Substitutions in a minibinder against an rRNA methyltransferase

The starting design is a 93-residue minibinder that lays two helices against an rRNA methyltransferase from a Desulfurococcaceae archaeon. Nothing here is measured: all structures and effects on binding are computed predictions.

Target sequence: MVYYVGRVYRPSDDTWLLLDVLHERGPKGDLCIDLGAGSGILGIYALLNGFCKRVVFVDVMEDAVESARLNTVANKVHHVSVVALSDGVVGAGESVDIVIANPPYLPAQDPSRIDVTVEGGVEGYETVLNFIDFAREVLRRGGVLYLVYSSLSRPEVILAYLEDRGMRVSYSKYKRFFYETIYAVECVKT

Starting design: MSLEEKVKYQEKNLLMLVGKGAKKIDISYNEKTANVTIILVVDLKEQKDKEKIKKEIKENLELLEDYLKILIAGEKSEDGEKPKVNVFLEIIE

Folding the sequences together gives this model.
């Protein structure tokens, strides 16, 4: 059961593609972070399927973290969950096993009015790069990032950034639509 | 948002976890030391399954401590010491 409070990003093709990757890869982690958590569906899925023992749900939107909190209670995983209202700036903890990241990645239609629920900056990739930096800082060596992004957001920039940050792509999946391709990648911190 | 605001927000996680048994919930950030202190006092006298509830509280506090350590890992105290997360739990049974 999933609740939504106020204005929260609802699951779409990017969410489903990332869930497919998680299901196919069957990762195992003790401490995980659901970054850009929204309703918390990805982190809750990871808890319920035993991919993660404990999850921190991180979002900048208060409505998102409140929705995630309600959903952890509804799914009886709140004891192994922490929800965090945060802009994603952290120190280098290097103690996290898995980061699951569904960033806002669309290019801004109006640069003066960024819709933070779906838009990742003027070019689209800016928030995606910030999510990669977050994952790099918190993941242990050998830890895994699951990341989704769009062909509309300069995927060549994103892939180059992953490489530059020592985040090796170990699995990828995509889904083509008429005007867009959505990519989901599994990346190992080297 | 400030580091203090991010830290203080975590009182909501503990309130949801403990509910009406909460006698004190305080999470504070010291700007000089960069330390975080968690104080949680819980009254379980009227609760069923006290052992289960205690286990769940301790498990969640461990997760919260781990997250807060990540959050403050890059901070520097005025004395140059590594910041710490201090946890004080009292369970009244």
């Amino acid at each position: 059961m999933v609740y939504y409070v106020g204005r929260v990003y609802r699951p779409s093709d990017d969410t489903w593609l990332l869930l497919d990757v998680l299901h196919e890869r069957g990762p195992k982690g003790d401490l995980c972070i659901d970054l850009g958590a929204g309703s918390g569906i990805l982190g809750i899925y990871a808890l319920l399927n035993g991919f993660c023992k404990r999850v921190v749900f991180v979002d900048v939107m208060e409505d998102a973290v409140e929705s995630a909190r309600l959903n952890t209670v509804a799914n009886k995983v709140h004891h192994v969950s922490v929800v965090a209202l945060s802009d994603g700036v952290v120190g280098a903890g290097e103690s996290v096993d898995i980061v699951i990241a569904n960033p806002p990645y669309l290019p801004a239609q109006d640069p003066s009015r960024i819709d933070v629920t779906v838009e990742g900056g003027v070019e689209g990739y800016e928030t995606v790069l910030n999510f990669i930096d977050f994952a790099r800082e918190v993941l242990r060596r050998g830890g895994v990032l699951y990341l989704v992004y769009s062909s509309l957001s300069r995927p060549e920039v994103i892939l180059a950034y992953l490489e530059d940050r020592g985040m090796r792509v170990s699995y990828s999946k995509y889904k083509r639509f008429f005007y867009e391709t959505i990519y989901a990648v599994e990346c190992v911190k080297t | 948002m400030s580091l203090e605001e991010k830290v203080k927000y975590q009182e909501k996680n503990l309130l949801m976890l403990v509910g009406k048994g909460a006698k004190k919930i305080d999470i504070s950030y010291n700007e000089k030391t960069a330390n975080v202190t968690i104080i949680l006092v819980v009254d379980l006298k009227e609760q069923k399954d006290k052992e289960k509830i205690k286990k769940e509280i301790k498990e969640n506090l461990e997760l919260l401590e781990d997250y807060l350590k990540i959050l403050i890992a890059g901070e520097k105290s005025e004395d140059g010491e590594k910041p710490k997360v201090n946890v004080f739990l009292e369970i009244i049974e």

The binder's helices flank a largely hydrophobic target strand, Ser81 to Leu85. The first also meets the target helix bearing Arg69, while the second reaches the target's Arg54 and the loops around His79 and Gly91. Every substitution is made in the binder, and each trial is compared with the running best, initially the starting design.

1. Problem: Met1, at the binder's tip, rests on target Leu85, and loop residue Gly74 grazes target Gly91. If we change methionine 1 to arginine and glycine 74 to lysine, does the binder hold on any differently? Solution: Not really; predicted binding is similar, and neither is kept. Arg1 retains the Leu85 contact and forms a salt bridge with target Glu62, as Lys74 does with target Glu137. Water may compete too well for these charges to leave a net gain.

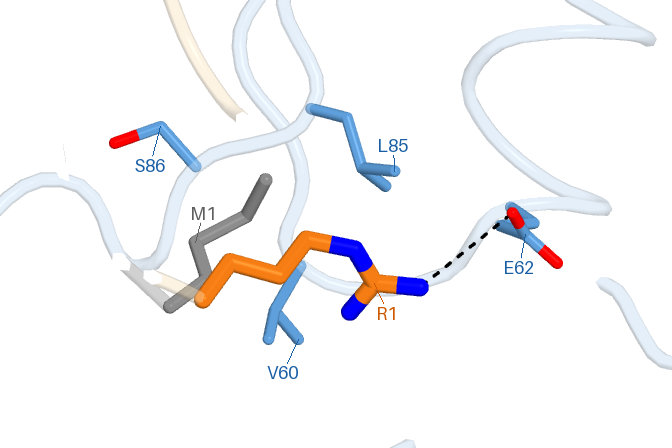
Methionine 1 to arginine near target Glu62 and Leu85, with the old side chain gray, the new one orange and target residues blue. The close-ups each come from a single predicted structure, whose polar contacts are dashed; the text goes by what most predictions agree on, which may be fewer bonds.

2. Problem: On the second helix, Leu63 lies against target Arg54 and Val80 to Val82, and Tyr67 against target Val56 and Ala84. What happens to binding with leucine 63 to methionine and tyrosine 67 to leucine? Solution: Predicted binding deteriorates sharply, and the pair is dropped. The binder cannot be placed reliably, so there are no new contacts to explain the loss.

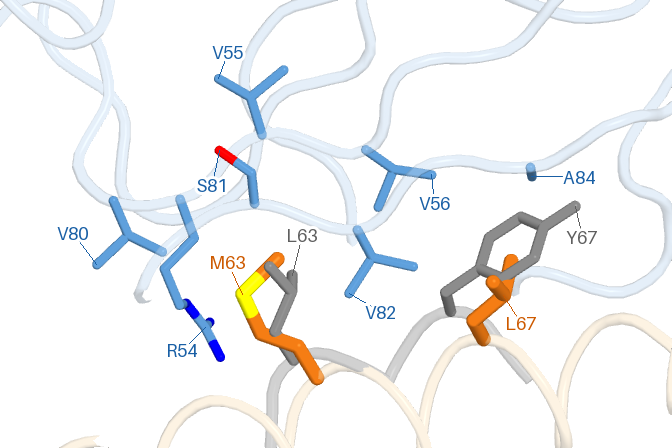
Leucine 63 to methionine and tyrosine 67 to leucine, with target Arg54, Val56, Val82 and Ala84.

3. Problem: Met1 touches target Leu85, and Glu59, on the second helix, brushes target His79. Does the design bind better with methionine 1 to valine and glutamate 59 to leucine? Solution: No, it is predicted to bind worse, and the running best stands. Val1 scarcely reaches Leu85, and Leu59 gains nothing. The shorter valine may give up useful packing, though either substitution could be responsible.

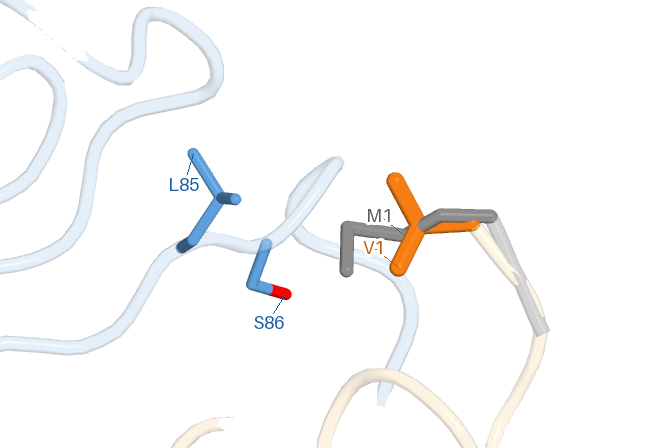
Methionine 1 to valine beside target Leu85 and Ser86.

4. Problem: Met16, on the first helix, leans on target Arg69 and Val73. Asn60, on the second, hydrogen-bonds to the target backbone at His78, His79 and Ser81. Do methionine 16 to glutamine and asparagine 60 to leucine push affinity up or down? Solution: Up, by prediction, and both enter the running best. Gln16 keeps the same neighbours, while Leu60 loses the hydrogen bonds and only skims the target. The contacts do not explain the gain; perhaps those bonds never repaid the cost of stripping water from asparagine.

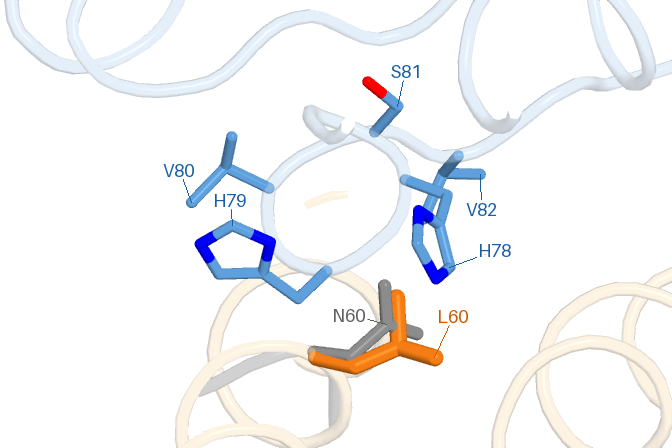
Asparagine 60 to leucine beside target His78, His79 and Ser81.

5. Problem: Asn13, on the first helix, touches target Val82 and hydrogen-bonds to the backbone of target Val83. Leu63 covers target Arg54 and Val80 to Val82. If we change asparagine 13 to tyrosine and leucine 63 to valine, does the grip change? Solution: Yes, the modelled grip is far weaker, and both are discarded. Tyr13 bonds to the backbone of target Ser81 instead, while Val63 loses touch with that serine. The bulky ring may fit poorly where a small amide met the strand.

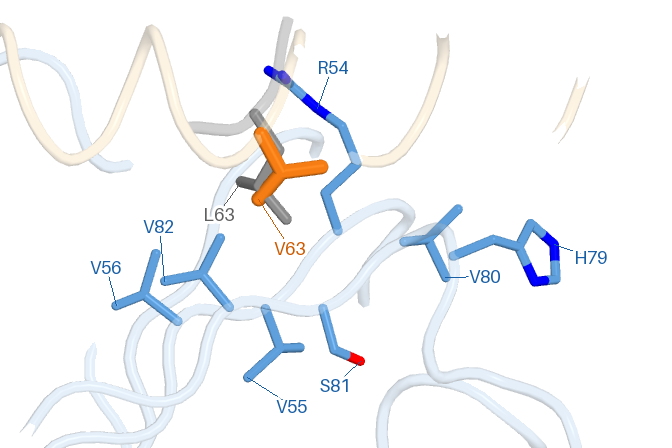
Leucine 63 to valine among target Arg54, Val80, Ser81 and Val82.

6. Problem: Gln10, on the first helix, now only grazes target Val82 to Ala84, and Leu63 sits between target Arg54 and Val82. What happens with glutamine 10 to leucine and leucine 63 to valine? Solution: Binding is expected to stay level, so neither is kept. Leu10 settles on Ala84, and Val63 again misses target Ser81. Valine seems tolerable, which points to Tyr13 as the previous trial's trouble, unless Leu10 is compensating here.

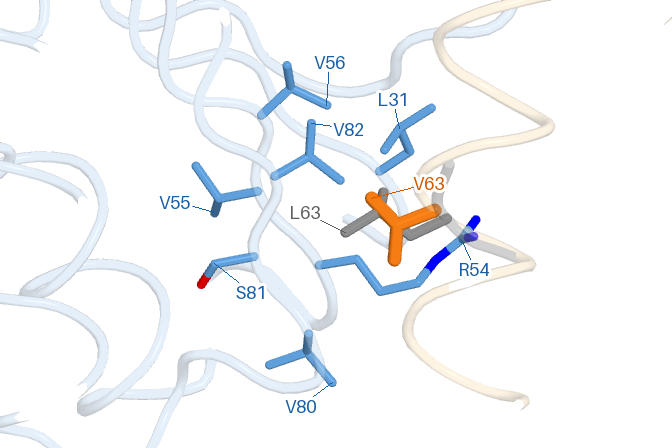
Leucine 63 to valine with target Leu31, Arg54, Val80 and Val82.

7. Problem: Gly21, in a loop, and Phe88, on the binder's third strand, make no lasting target contact. Does the design bind better with glycine 21 to isoleucine and phenylalanine 88 to asparagine? Solution: Yes, it is predicted to bind better, and both join the running best. Neither new residue engages the target, but binder Tyr9 gains contact with target Val65, and binder Leu17 with target His79. The effect is presumably indirect, perhaps a shift in how the first helix sits.

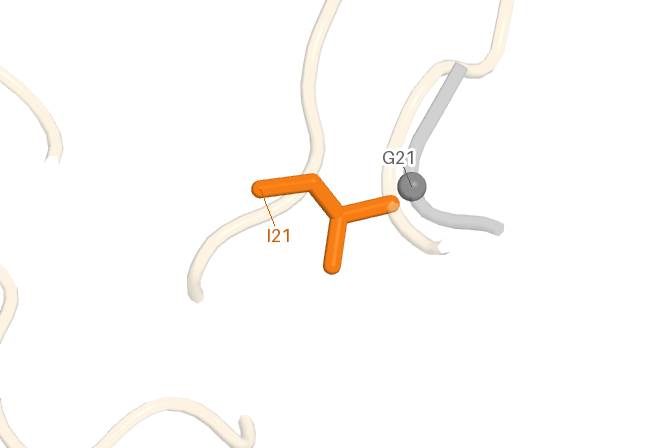
Glycine 21 to isoleucine, with no target residue near enough to draw.

8. Problem: On the second helix, Asp66 forms a salt bridge with target Arg54, and Tyr67 covers target Val56 and Ala84. Which way do aspartate 66 to tyrosine and tyrosine 67 to leucine push affinity? Solution: Far down, by prediction, so both are dropped. Tyr66 trades the salt bridge for packing against target Leu31 and Val96, while Leu67 exchanges target Val56 for Val82. The new hydrophobic contacts apparently cannot replace the charge pair, the original ring, or both.

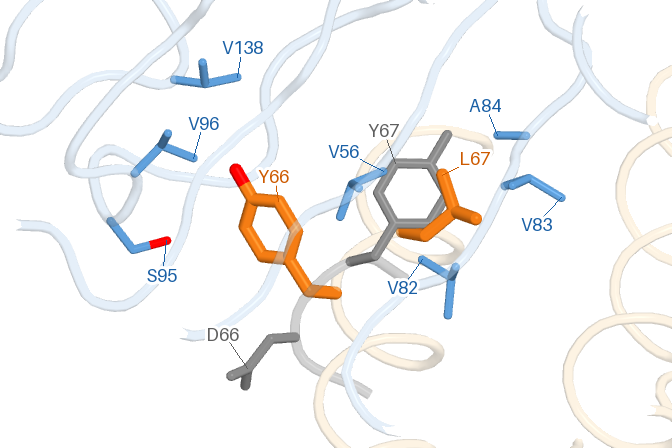
Aspartate 66 to tyrosine and tyrosine 67 to leucine near target Val56, Val82, Ala84 and Val96.

9. Problem: On the second helix, Leu60 skims target His78, His79, Ser81 and Val82, and Leu71 brushes target Val89 to Gly91. If we change leucine 60 to serine and leucine 71 to valine, does the binder hold on differently? Solution: Yes, its predicted hold weakens, and the leucines stay. Ser60 grazes only His79, and Val71 no longer reaches Val89. Even light coverage may help, and both replacements also favor a helix less than leucine does.

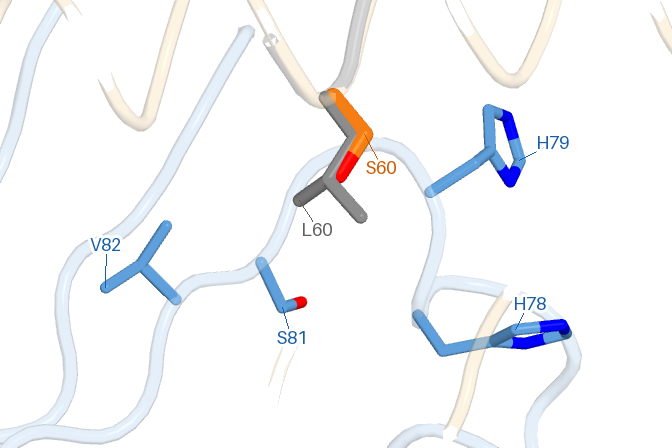
Leucine 60 to serine near target His78, His79, Ser81 and Val82.

10. Problem: Asn13 bonds to the backbone of target Val83, and Leu60 lies loosely by target His79. What happens with asparagine 13 to glutamine and leucine 60 to glutamate? Solution: Computed binding deteriorates greatly, and neither is kept. Gln13 bonds to target Glu66 instead, and Glu60 meets His79 through a backbone-to-backbone hydrogen bond. One extra carbon may carry the amide past its partner, though the new charge at 60 could also cost.

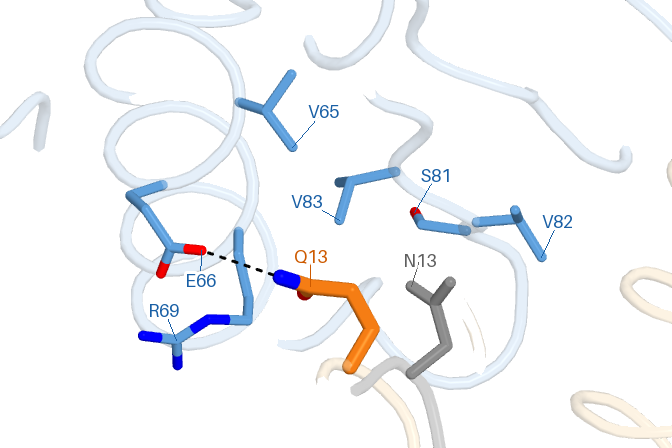
Asparagine 13 to glutamine near target Glu66, Arg69 and Val83.

11. Problem: Leu60 lightly touches the target around His79, and Asp66 pairs with target Arg54. Is binding better with leucine 60 to phenylalanine and aspartate 66 to tyrosine? Solution: No, it is predicted to be far worse, and the running best stands. Phe60 presses on target His79 and Val82, while Tyr66 touches target Leu31 and hydrogen-bonds to target Ser95. As in trial 8, the missing salt bridge is a likely cause.

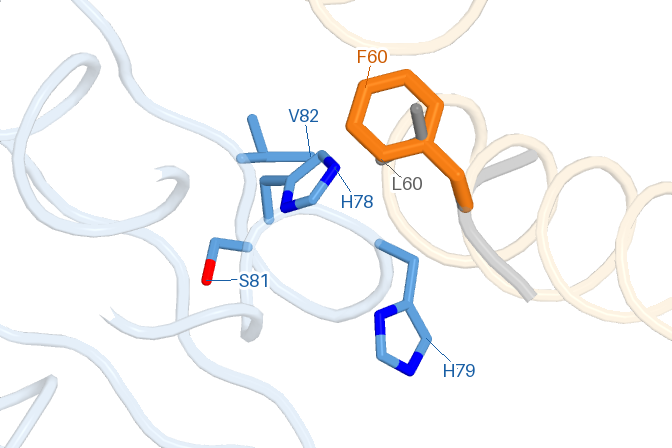
Leucine 60 to phenylalanine beside target His79 and Val82.

12. Problem: Asn13 bonds to the target strand at Val83, and Glu56, on the second helix, rests on target His79. Do asparagine 13 to leucine and glutamate 56 to lysine move affinity up or down? Solution: Steeply down in the prediction, so both are discarded. Lys56 still meets His79. Leu13 touches target Val65 and Val83, but its side chain cannot hydrogen-bond, which probably matters more than the charge reversal.

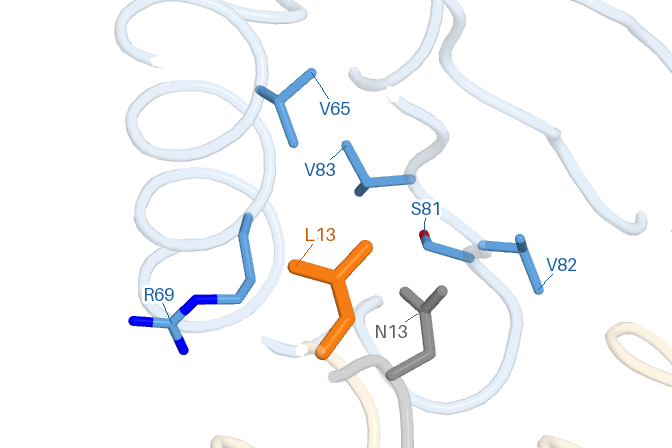
Asparagine 13 to leucine near target Val65, Val82 and Val83.

13. Problem: Asn13 and Leu63 both touch target Val82, from different helices. If we change asparagine 13 to leucine and leucine 63 to phenylalanine, is the hold any different? Solution: Yes, it is modelled as much weaker, and the pair is dropped. Phe63 spreads onto target Leu31, Val55 and Val56, but Leu13 again lacks the backbone bond, and binder Leu64 leaves Val82. Broader packing seems unable to replace that bond, and the ring may itself crowd the site.

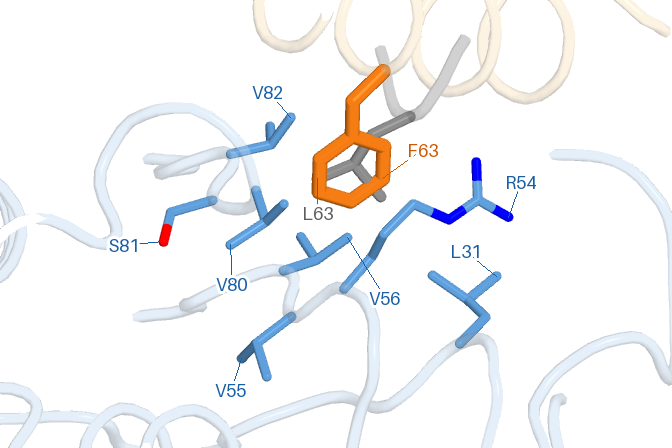
Leucine 63 to phenylalanine among target Leu31, Arg54, Val56 and Val82.

14. Problem: Leu63 nestles against target Arg54 and Val80 to Val82, while Ala73, ending the second helix, touches target Gly91. What happens with leucine 63 to tyrosine and alanine 73 to glycine? Solution: Predicted binding falls sharply, and neither is kept. No dependable bound arrangement emerges, so any reason is a guess: tyrosine may bury an unpartnered hydroxyl, or glycine may loosen the helix.

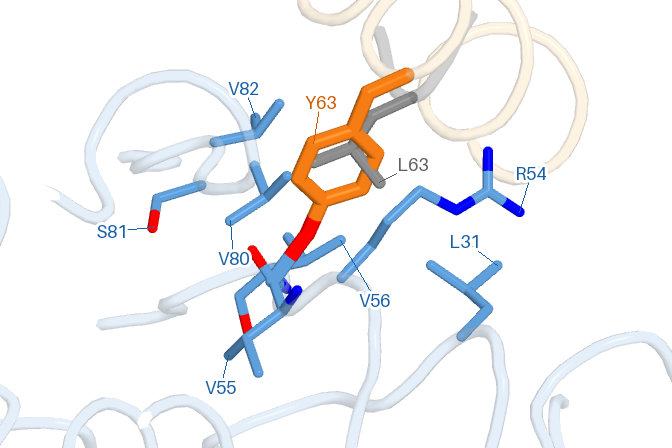
Leucine 63 to tyrosine with target Arg54, Val56, Val80 and Val82.

15. Problem: Tyr9, on the first helix, lies across target Val65, Ala84 and Leu85, and Glu59 brushes target His79 and Val80. Is binding better with tyrosine 9 to phenylalanine and glutamate 59 to tyrosine? Solution: No, the prediction is worse, and the running best stands. Phe9 keeps those contacts and adds target Val83, while Tyr59 only grazes His79. The contacts leave this decline unexplained.

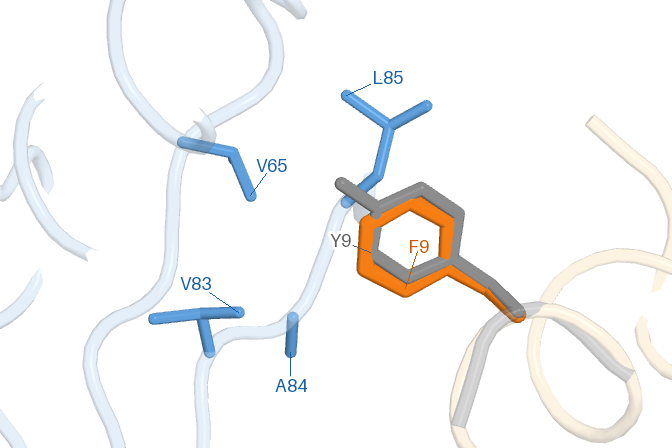
Tyrosine 9 to phenylalanine beside target Val65, Val83, Ala84 and Leu85.

16. Problem: Tyr9 covers target Val65, Ala84 and Leu85, and Gly74 just reaches target Gly91. Where do tyrosine 9 to lysine and glycine 74 to valine send affinity? Solution: Far down, as computed, so both are dropped. Lys9 keeps only a faint contact with Leu85, while Val74 lies against target Val89 to Gly91. Uncovering the hydrophobic patch probably hurts, as may binder Lys12 approaching the like charge of target Arg69.

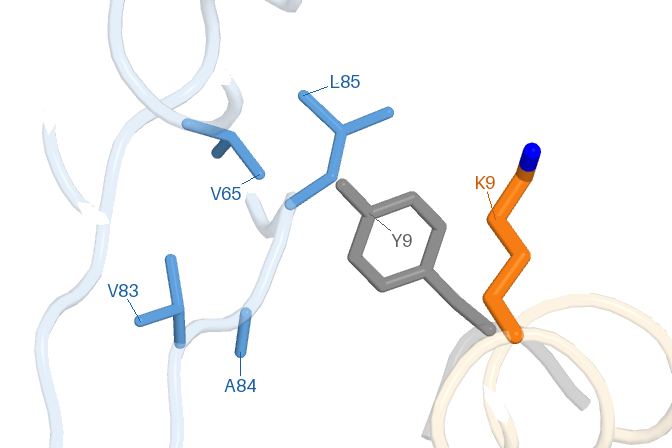
Tyrosine 9 to lysine beside target Val65, Ala84 and Leu85.

17. Problem: Glu59 skims target His79 and Val80, and Asp66 pairs with target Arg54. If we change glutamate 59 to leucine and aspartate 66 to glycine, does the grip change? Solution: Yes, the predicted grip is far weaker, and neither is kept. Leu59 rests on Val80, but Gly66 has no lasting target contact. The lost salt bridge is again suspect, although glycine may destabilize the helix, and Leu59 also featured in the decline of trial 3.

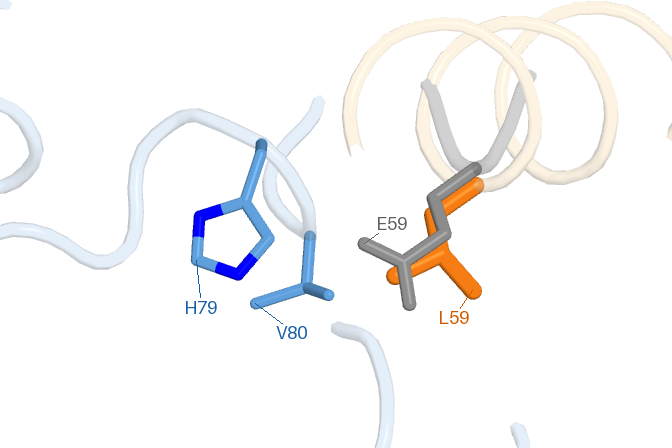
Glutamate 59 to leucine near target His79 and Val80.

18. Problem: Glu59 brushes target His79 and Val80, and Glu62, on the same binder helix, grazes target Arg54. What happens with glutamate 59 to glycine and glutamate 62 to alanine? Solution: Binding is expected to stay level, and the running best is unchanged. Gly59 loses contact, and Ala62 still grazes Arg54. Both glutamates seem peripheral.

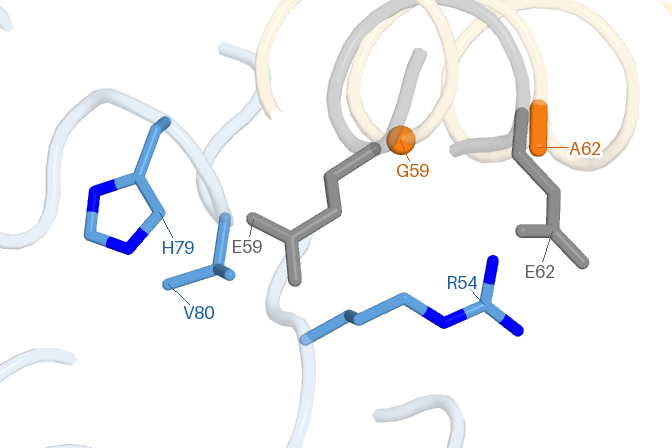
Glutamate 59 to glycine and glutamate 62 to alanine near target Arg54, His79 and Val80.

The overall best comes from trial 7 and carries Gln16, Ile21, Leu60 and Asn88. It is predicted to bind far better than the start, with a confidently modelled interface.

Final design: MSLEEKVKYQEKNLLQLVGKIAKKIDISYNEKTANVTIILVVDLKEQKDKEKIKKEIKELLELLEDYLKILIAGEKSEDGEKPKVNVNLEIIE

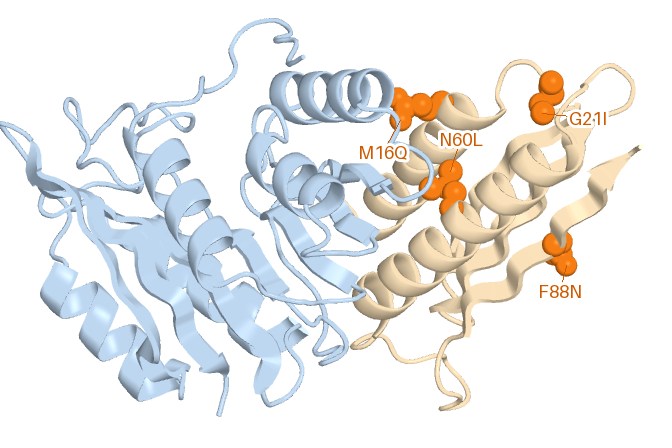
The whole final complex, with the target pale blue, the binder pale orange and side chains that differ from the start as orange spheres.

The predictions favor a binder that covers the target's hydrophobic strand and anchors itself with two polar contacts. One is a short amide, Asn13, bonded to the backbone of target Val83. The other is an acid, Asp66, paired with target Arg54. Every trial replacing either fares far worse, though always alongside a second substitution.

Around these anchors, they favor an aromatic Tyr9 over target Val65, Ala84 and Leu85, another ring, Tyr67, over target Val56 and Ala84, and a compact aliphatic residue at binder position 63, where leucine serves and valine seems tolerated. Gln16 with Leu60, and Ile21 with Asn88, are favored as pairs, the latter from outside the interface.

The predictions argue against rings at binder position 63, lysine at 9, and trading either polar anchor for extra packing. Added salt bridges at the rim bring no evident gain in predicted binding.